Target, Peptidase M23: MKRKMTLAAVALGAALVTPFMASTAQATESSTVAEVTPMAASDCPTGKFCFFYNSGLAGSHNELSGVNVPNLANYTFTSSGAGKGQSVKNNAASAQNNNHCNATVFYNSNYAGASDWFGYRNGGQLVNTYNNNASVYFASFCG

Starting nanobody, numbered sequentially along the chain: QVQLQESGGGLVQAGGSLRLSCAASGNTYRIDYLGWYRQAPGKEREFVAAIFDGGLINYADSVKGRFTISRDNAKNTVYLQMNSLKPEDTAVYYCASQGQYYWGQGTQVTVSS

Modelled complex:
Amino acid sequence: MKRKMTLAAVALGAALVTPFMASTAQATESSTVAEVTPMAASDCPTGKFCFFYNSGLAGSHNELSGVNVPNLANYTFTSSGAGKGQSVKNNAASAQNNNHCNATVFYNSNYAGASDWFGYRNGGQLVNTYNNNASVYFASFCG
Amino acid sequence: QVQLQESGGGLVQAGGSLRLSCAASGNTYRIDYLGWYRQAPGKEREFVAAIFDGGLINYADSVKGRFTISRDNAKNTVYLQMNSLKPEDTAVYYCASQGQYYWGQGTQVTVSS
């Protein structure tokens, strides 16, 4: 008498997708993006904005928590990969924004100069601030 | 979608003043930053001033003390008051938003010597 199966409520997806949910992929996450950058696997954690040493969200990265950074001079690439230990300031090729607030990377310290904008879950090359990334502003009103 | 429209450019003698306006329309409460940029013929576009959704304001060193950026939230409009104009301020002035994804069409400022 195992009526549990009649529930198919397991179709709540809990049972069926348990092993898949964890890793498969949030289709929303892996499938959306990247008209600008192919969706490569990114090591940038949920909730962070990450600078990457290499193009294509590759190489060592630094993780920012969504607090404005008026000067990147004291930040270093900390994860494994090319560029680890080097300064992030003026030395990043790509970025990924997994923070809920939109992020703007600026050419000069104190949020000045040319800039690159990254909405939530957007990532790709630094174009206007490639190897000239000096500050990051996170939107004060996140939607 | 945000649309930006500049106005207020023109011809002015050195030492004079102009006030530029950037009117924003569309989904304007998504504007976290609005910046003024300028481009002279044959040169790269350069930063002039910006105002942020939290009220922070920045200026390029070349205009600090002469230009003032301000915002009228009721009109969704940002202003650039340009005083003590010099011939080297001659350029097309653009407003831009969202990391320069949205640009206005530009307004010409010409400062005669």

Every structure and change in binding described here is a computed prediction rather than a measurement.

## Variant 1

Is the nanobody's predicted interaction with the target likely to be reinforced by G54→S + Q98→N + Y101→R?

Result: No, likely left as is. In CDR2, serine 54 keeps glycine's backbone hydrogen bond to target Y137 and adds another through its hydroxyl. In CDR3, positions 98 and 101 rest against target W117 both before and after. The extra bond brings no clear net gain, and the starting sequence remains the working design.

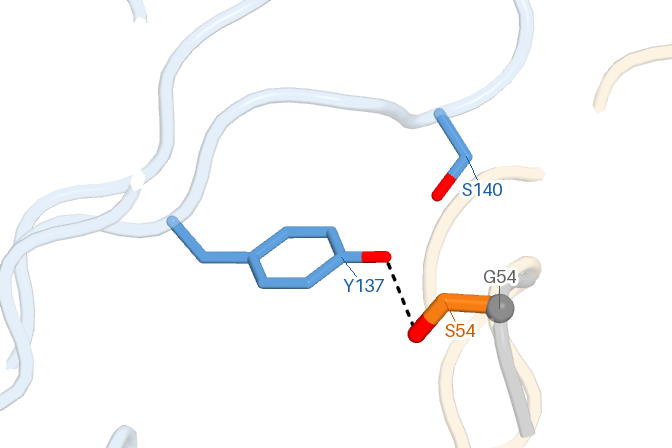
G54→S near target Y137 and S140, with the old side chain gray, the new one orange and target residues blue. Here and below, any dashes link polar atoms that lie close in one sampled model; the discussion ignores those that don't recur across predictions.

## Variant 2

Up, down, or flat: how does D32→W + G99→Y + Q100→L + Y101→V affect predicted binding?

Result: Down, sharply. The variant cannot be placed reliably on the target and is dropped. Binder G99 lay close to target T104, S115 and W117, possibly leaving little room for tyrosine, while leucine cannot reproduce Q100's hydrogen bond to target N128. D32's contact with target A139 and Y101's with W117 are also at stake.

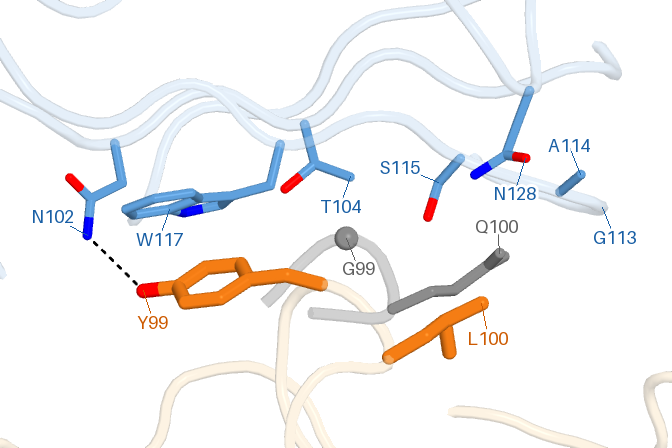
Q100→L and G99→Y near target T104, S115, W117 and N128.

## Variant 3

Classify N58→T + Q98→N + Y101→R as predicted to be affinity-enhancing, affinity-reducing, or neutral.

Result: Affinity-enhancing. In CDR2, N58 bonded to the backbone of target N110 and Y111; threonine keeps the Y111 bond and also nestles against that residue. Positions 98 and 101 still touch target W117, while binder D32 gains a hydrogen bond to target N102 and binder L56 reaches target Y137.

The CDR3 pair also appeared in the neutral variant 1, which suggests that threonine helps, though it is never tested alone. This becomes the working design.

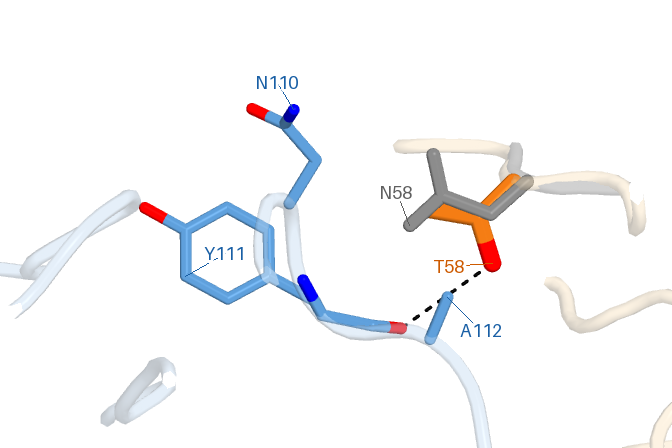
N58→T beside target N110, Y111 and A112.

## Variant 4

Is the predicted interaction likely to be reinforced by G54→L + L56→N + N98→S + Q100→N?

Result: No, likely undermined, and badly. No dependable complex emerges, so the working design stands. Binder L56 supplied a nonpolar surface against target Y111 and Y137, a role that polar asparagine probably fills poorly. Leucine adds bulk where G54 only grazed the target, and the shorter residues at 98 and 100 may fall short of target W117 and the S115 backbone.

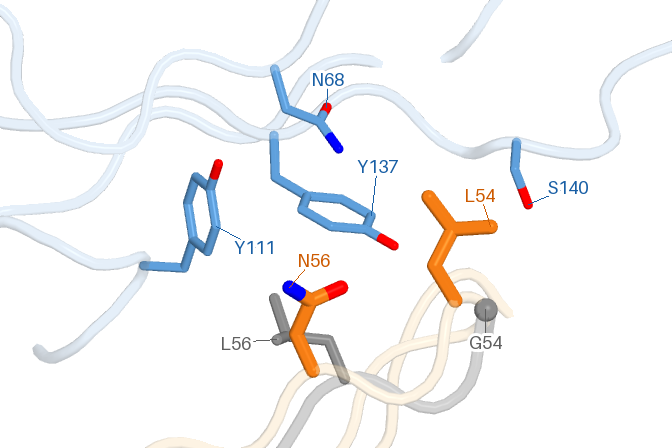
G54→L and L56→N near target Y111, Y137 and S140.

## Variant 5

Up, down, or flat: what does D32→A + Y33→F + T58→N + R101→S do to predicted binding?

Result: Down, steeply, with no trustworthy bound arrangement. The two CDR1 substitutions remove the groups through which D32 bonded to target N102 and W117, and Y33 to target S115. Binder T58's fit against target Y111 and R101's against W117 may suffer too. The losses cannot be separated, and none of these substitutions is kept.

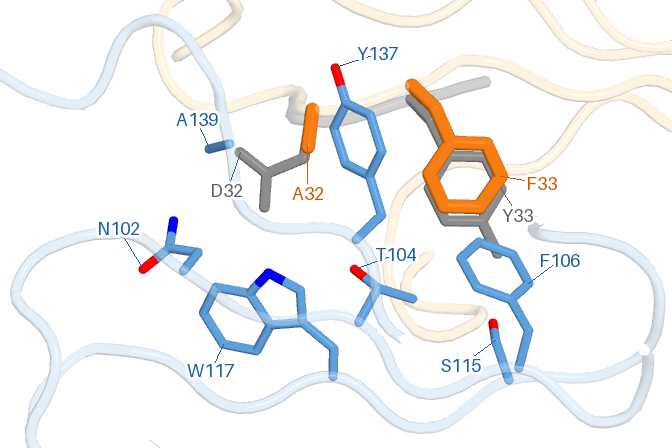
D32→A and Y33→F near target N102, F106, S115 and W117.

## Variant 6

Is Y33→G + L34→V + G54→S + I57→T predicted to be affinity-enhancing, affinity-reducing, or neutral?

Result: Affinity-enhancing, by a wide margin. Glycine gives up Y33's contacts with target F106 and S115, while S54 forms backbone and side-chain hydrogen bonds to target Y137. Positions 34 and 57 make no lasting contact before or after.

Elsewhere, binder D53 gains a bond to the target's F141 backbone, and binder N98 one to target T104. Binder T58 switches its backbone partner from target Y111 to N110, and binder D32 leaves target N102. Removing the large tyrosine may let the loops settle differently, but no substitution can be credited individually. All four enter the working design.

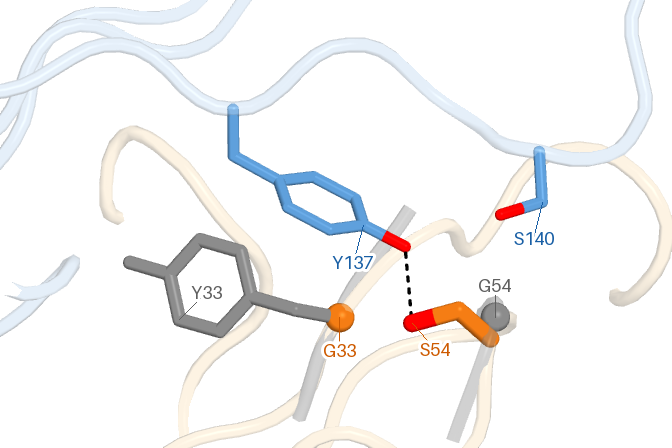
G54→S and Y33→G with target Y137 and S140, the old binder laid onto the new pose.

## Variant 7

Is the predicted interaction likely to be reinforced by D32→N + T58→A + N98→W?

Result: No, likely much undermined. The binding position becomes uncertain, and the variant is set aside. Alanine lacks the hydroxyl that binder T58 offered the target's N110 backbone, and tryptophan may be too large for N98's hydrogen-bonded spot at target T104. Asparagine also removes the charge from D32, which bonded to target W117.

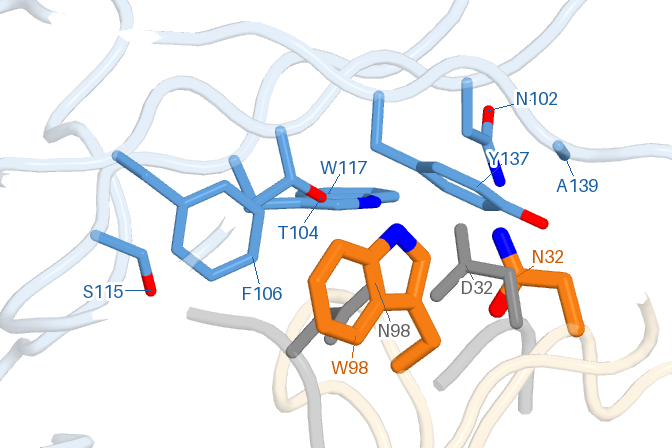
N98→W and D32→N near target T104, W117 and A139.

## Variant 8

Up, down, or flat: how does D32→L + D53→L + T58→P affect predicted binding?

Result: Down, heavily, leaving no credible docking. In CDR2, D53 bonded to target Y137 and to the backbone of S140 and F141. Aspartate suits such a cluster of hydrogen-bond donors, whereas leucine's side chain accepts no bonds. The polar groups at binder 32 and 58 disappear as well. The working design is unchanged.

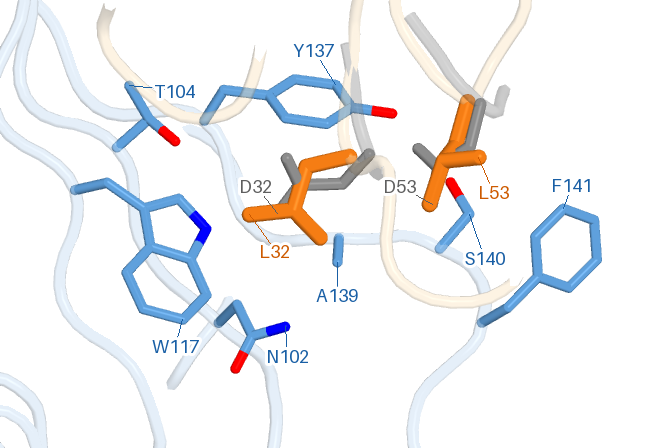
D32→L and D53→L near target W117, Y137, S140 and F141, overlaid on the earlier design's pose.

## Variant 9

Classify R30→K + L56→Y + G99→N as predicted to be affinity-enhancing, affinity-reducing, or neutral.

Result: Affinity-reducing, strongly. Its placement is unresolved, and it is discarded. Binder R30 had no lasting target contact, so suspicion falls mainly on the others. Tyrosine may not fit where L56 met target Y111 and Y137, and a side chain at 99 may disturb glycine's backbone bond to target S115.

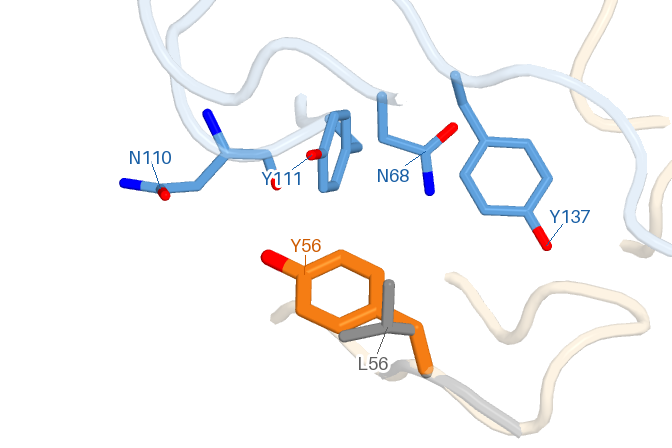
L56→Y near target Y111 and Y137, overlaid on the earlier design's pose.

## Variant 10

Is the predicted interaction likely to be reinforced by S54→Y + T58→N + R101→G?

Result: No, likely undermined severely. Without a reliable complex, the variant goes no further. Tyrosine replaces the small serine that bonded to target Y137, and glycine removes the long side chain that lay against target W117. Asparagine also lacks the methyl group that may help binder T58 sit against target A112.

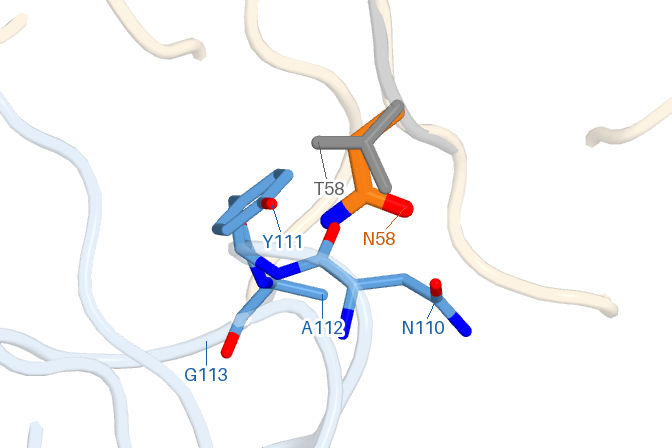
T58→N near target N110, Y111 and A112, overlaid on the earlier design's pose.

## Variant 11

Up, down, or flat: what does F52→G + N98→R + G99→R do to predicted binding?

Result: Down, a long way, with no settled orientation. The ring of F52, in CDR2, met the target aromatics F106, Y111 and Y137, and glycine leaves nothing in its place. Two arginines may also crowd the spot where small CDR3 residues bonded to target T104 and S115. Nothing is carried forward.

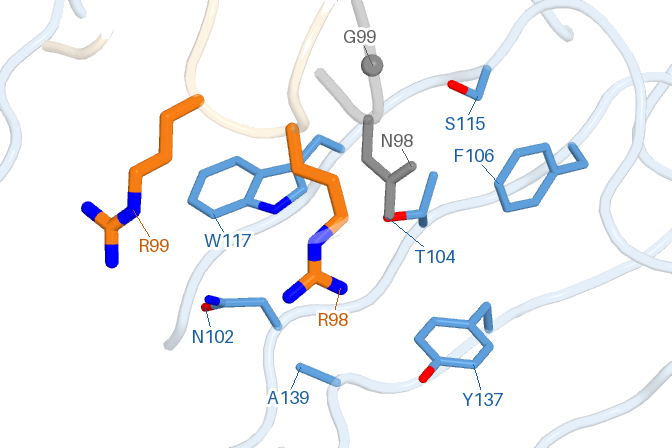
N98→R and G99→R near target T104, S115 and W117, overlaid on the earlier design's pose.

## Variant 12

Is D53→S + S54→L + L56→T + N98→Y predicted to be affinity-enhancing, affinity-reducing, or neutral?

Result: Affinity-reducing, markedly. The variant finds no convincing fit and is not kept. It alters three CDR2 residues that touched target Y137, removing D53's carboxylate, S54's hydroxyl and some of L56's nonpolar surface. Tyrosine at 98 may also be too bulky beside target T104.

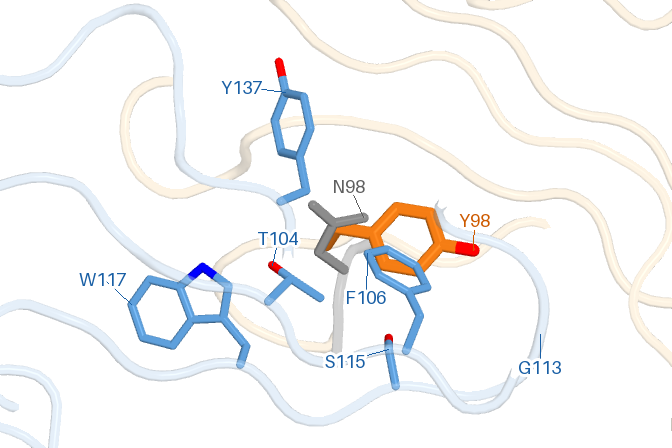
N98→Y near target T104, F106 and W117, overlaid on the earlier design's pose.

## Variant 13

Is the predicted interaction likely to be reinforced by D32→E + F52→Y + D53→F?

Result: No, likely undermined greatly. The complex is poorly defined, and the working design stays. Phenylalanine cannot make D53's side-chain bonds around target Y137, S140 and F141. The milder substitutions may matter too: glutamate lengthens the acid that reached target W117, and tyrosine brings a hydroxyl among the target's aromatic rings.

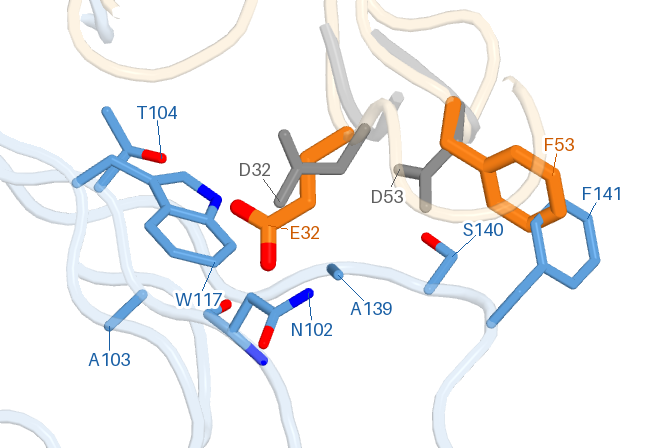
D32→E and D53→F near target W117, S140 and F141, overlaid on the earlier design's pose.

## Variant 14

Up, down, or flat: how does F52→A + S54→D + L56→F affect predicted binding?

Result: Down, sharply, with no dependable placement. Alanine probably leaves a gap where F52 met target F106, Y111 and Y137, and a ring at 56 does not rescue it. Aspartate also replaces S54's hydroxyl, a partner of target Y137, with a second negative charge beside binder D53. The variant is dropped.

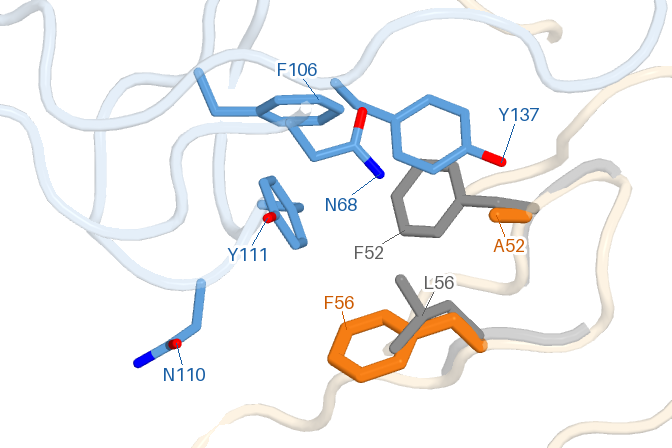
L56→F and F52→A near target F106, Y111 and Y137, overlaid on the earlier design's pose.

## Variant 15

Classify T58→Q + N98→Y + R101→W as predicted to be affinity-enhancing, affinity-reducing, or neutral.

Result: Affinity-reducing, by a large amount. How it would sit is unclear, and it is not adopted. Larger residues replace the compact T58 and N98, possibly disrupting their bonds to target N110 and T104. Tryptophan at 101 could in principle stack with target W117, as tyrosine and arginine can, but no benefit shows in this combination.

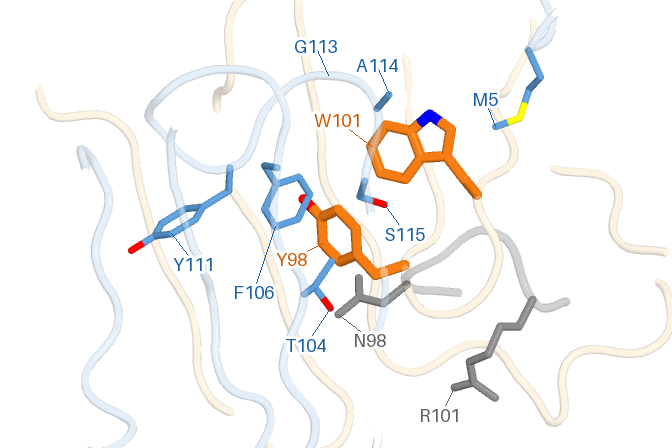
N98→Y and R101→W with target T104, F106, A114 and S115.

## Variant 16

Is the predicted interaction likely to be reinforced by D32→M + F52→Y + S54→F + N98→L?

Result: No, likely much undermined. Hydrophobic side chains replace the polar D32, S54 and N98, which bonded to target W117, Y137 and T104 respectively, and F52 gains a hydroxyl. With no reliable structure, the lost polar groups are only a plausible cause. The working design stands.

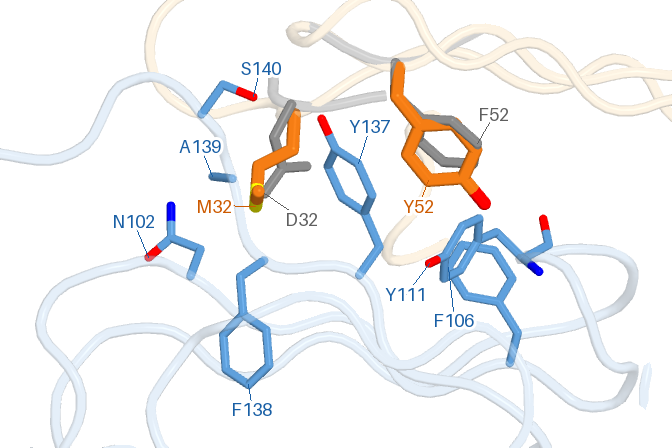
D32→M and F52→Y near target F106, Y111, Y137 and A139, overlaid on the earlier design's pose.

## Variant 17

Up, down, or flat: what does Y29→R + G33→T + T58→N + N98→Q do to predicted binding?

Result: Down, substantially, although the contacts can still be traced. Binder 29 stays clear of the target, and T33 merely brushes target T104 and Y137. N58 keeps the bond to the target's N110 backbone but loses the A112 contact, while Q98 trades the T104 bond for contact with target W117.

Binder G99 and Q100 lose their bonds to target S115, and Q100 its bond to N128. New contacts from binder D32 to target N102 and from Q100 to target A114 apparently do not compensate. The variant is not kept.

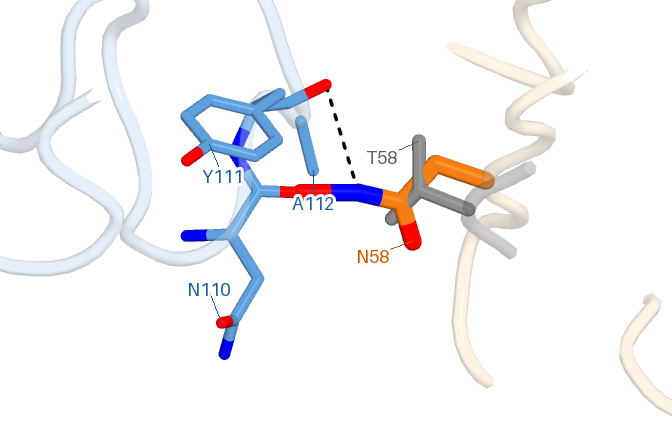
T58→N beside target N110, Y111 and A112.

## What the predictions favor

The best design is variant 6, which carries Y33→G + L34→V + G54→S + I57→T + N58→T + Q98→N + Y101→R and is predicted to bind far better than the start.

Its sequence: QVQLQESGGGLVQAGGSLRLSCAASGNTYRIDGVGWYRQAPGKEREFVAAIFDSGLTTYADSVKGRFTISRDNAKNTVYLQMNSLKPEDTAVYYCASNGQRYWGQGTQVTVSS

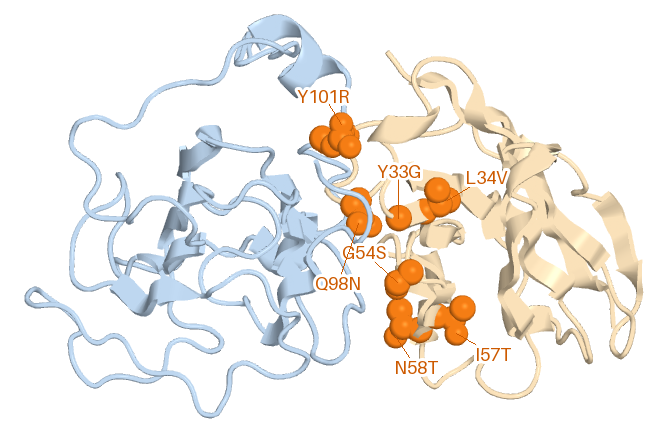
The final complex, with the target pale blue, the binder pale orange and side chains that differ from the start as orange spheres.

Because substitutions always came in groups, the preferences at single positions are inferences. The predictions favor nonpolar side chains against the target's aromatic patch: binder F52 against F106, Y111 and Y137, and binder L56 against the two tyrosines. Framework F47 covers target A112 and G113.

Around that patch, they favor compact polar residues. Binder D53 bonds to target Y137 and the S140 and F141 backbone, S54 to Y137, T58 to the N110 backbone, and D32 to W117. In CDR3, N98 meets target T104, G99 and Q100 hold target S115, and Q100 also reaches N128. Binder R101 lies against target W117, as tyrosine did before it. Glycine at 33 may give this arrangement room.

The predictions argue against shrinking F52, swapping L56 for a polar or aromatic residue, replacing the aspartates at 32 and 53, or adding bulk at 54, 98 or 99. Threonine appears preferable to asparagine at 58. Overall, they favor a small hydrophobic core surrounded by closely fitted hydrogen bonds.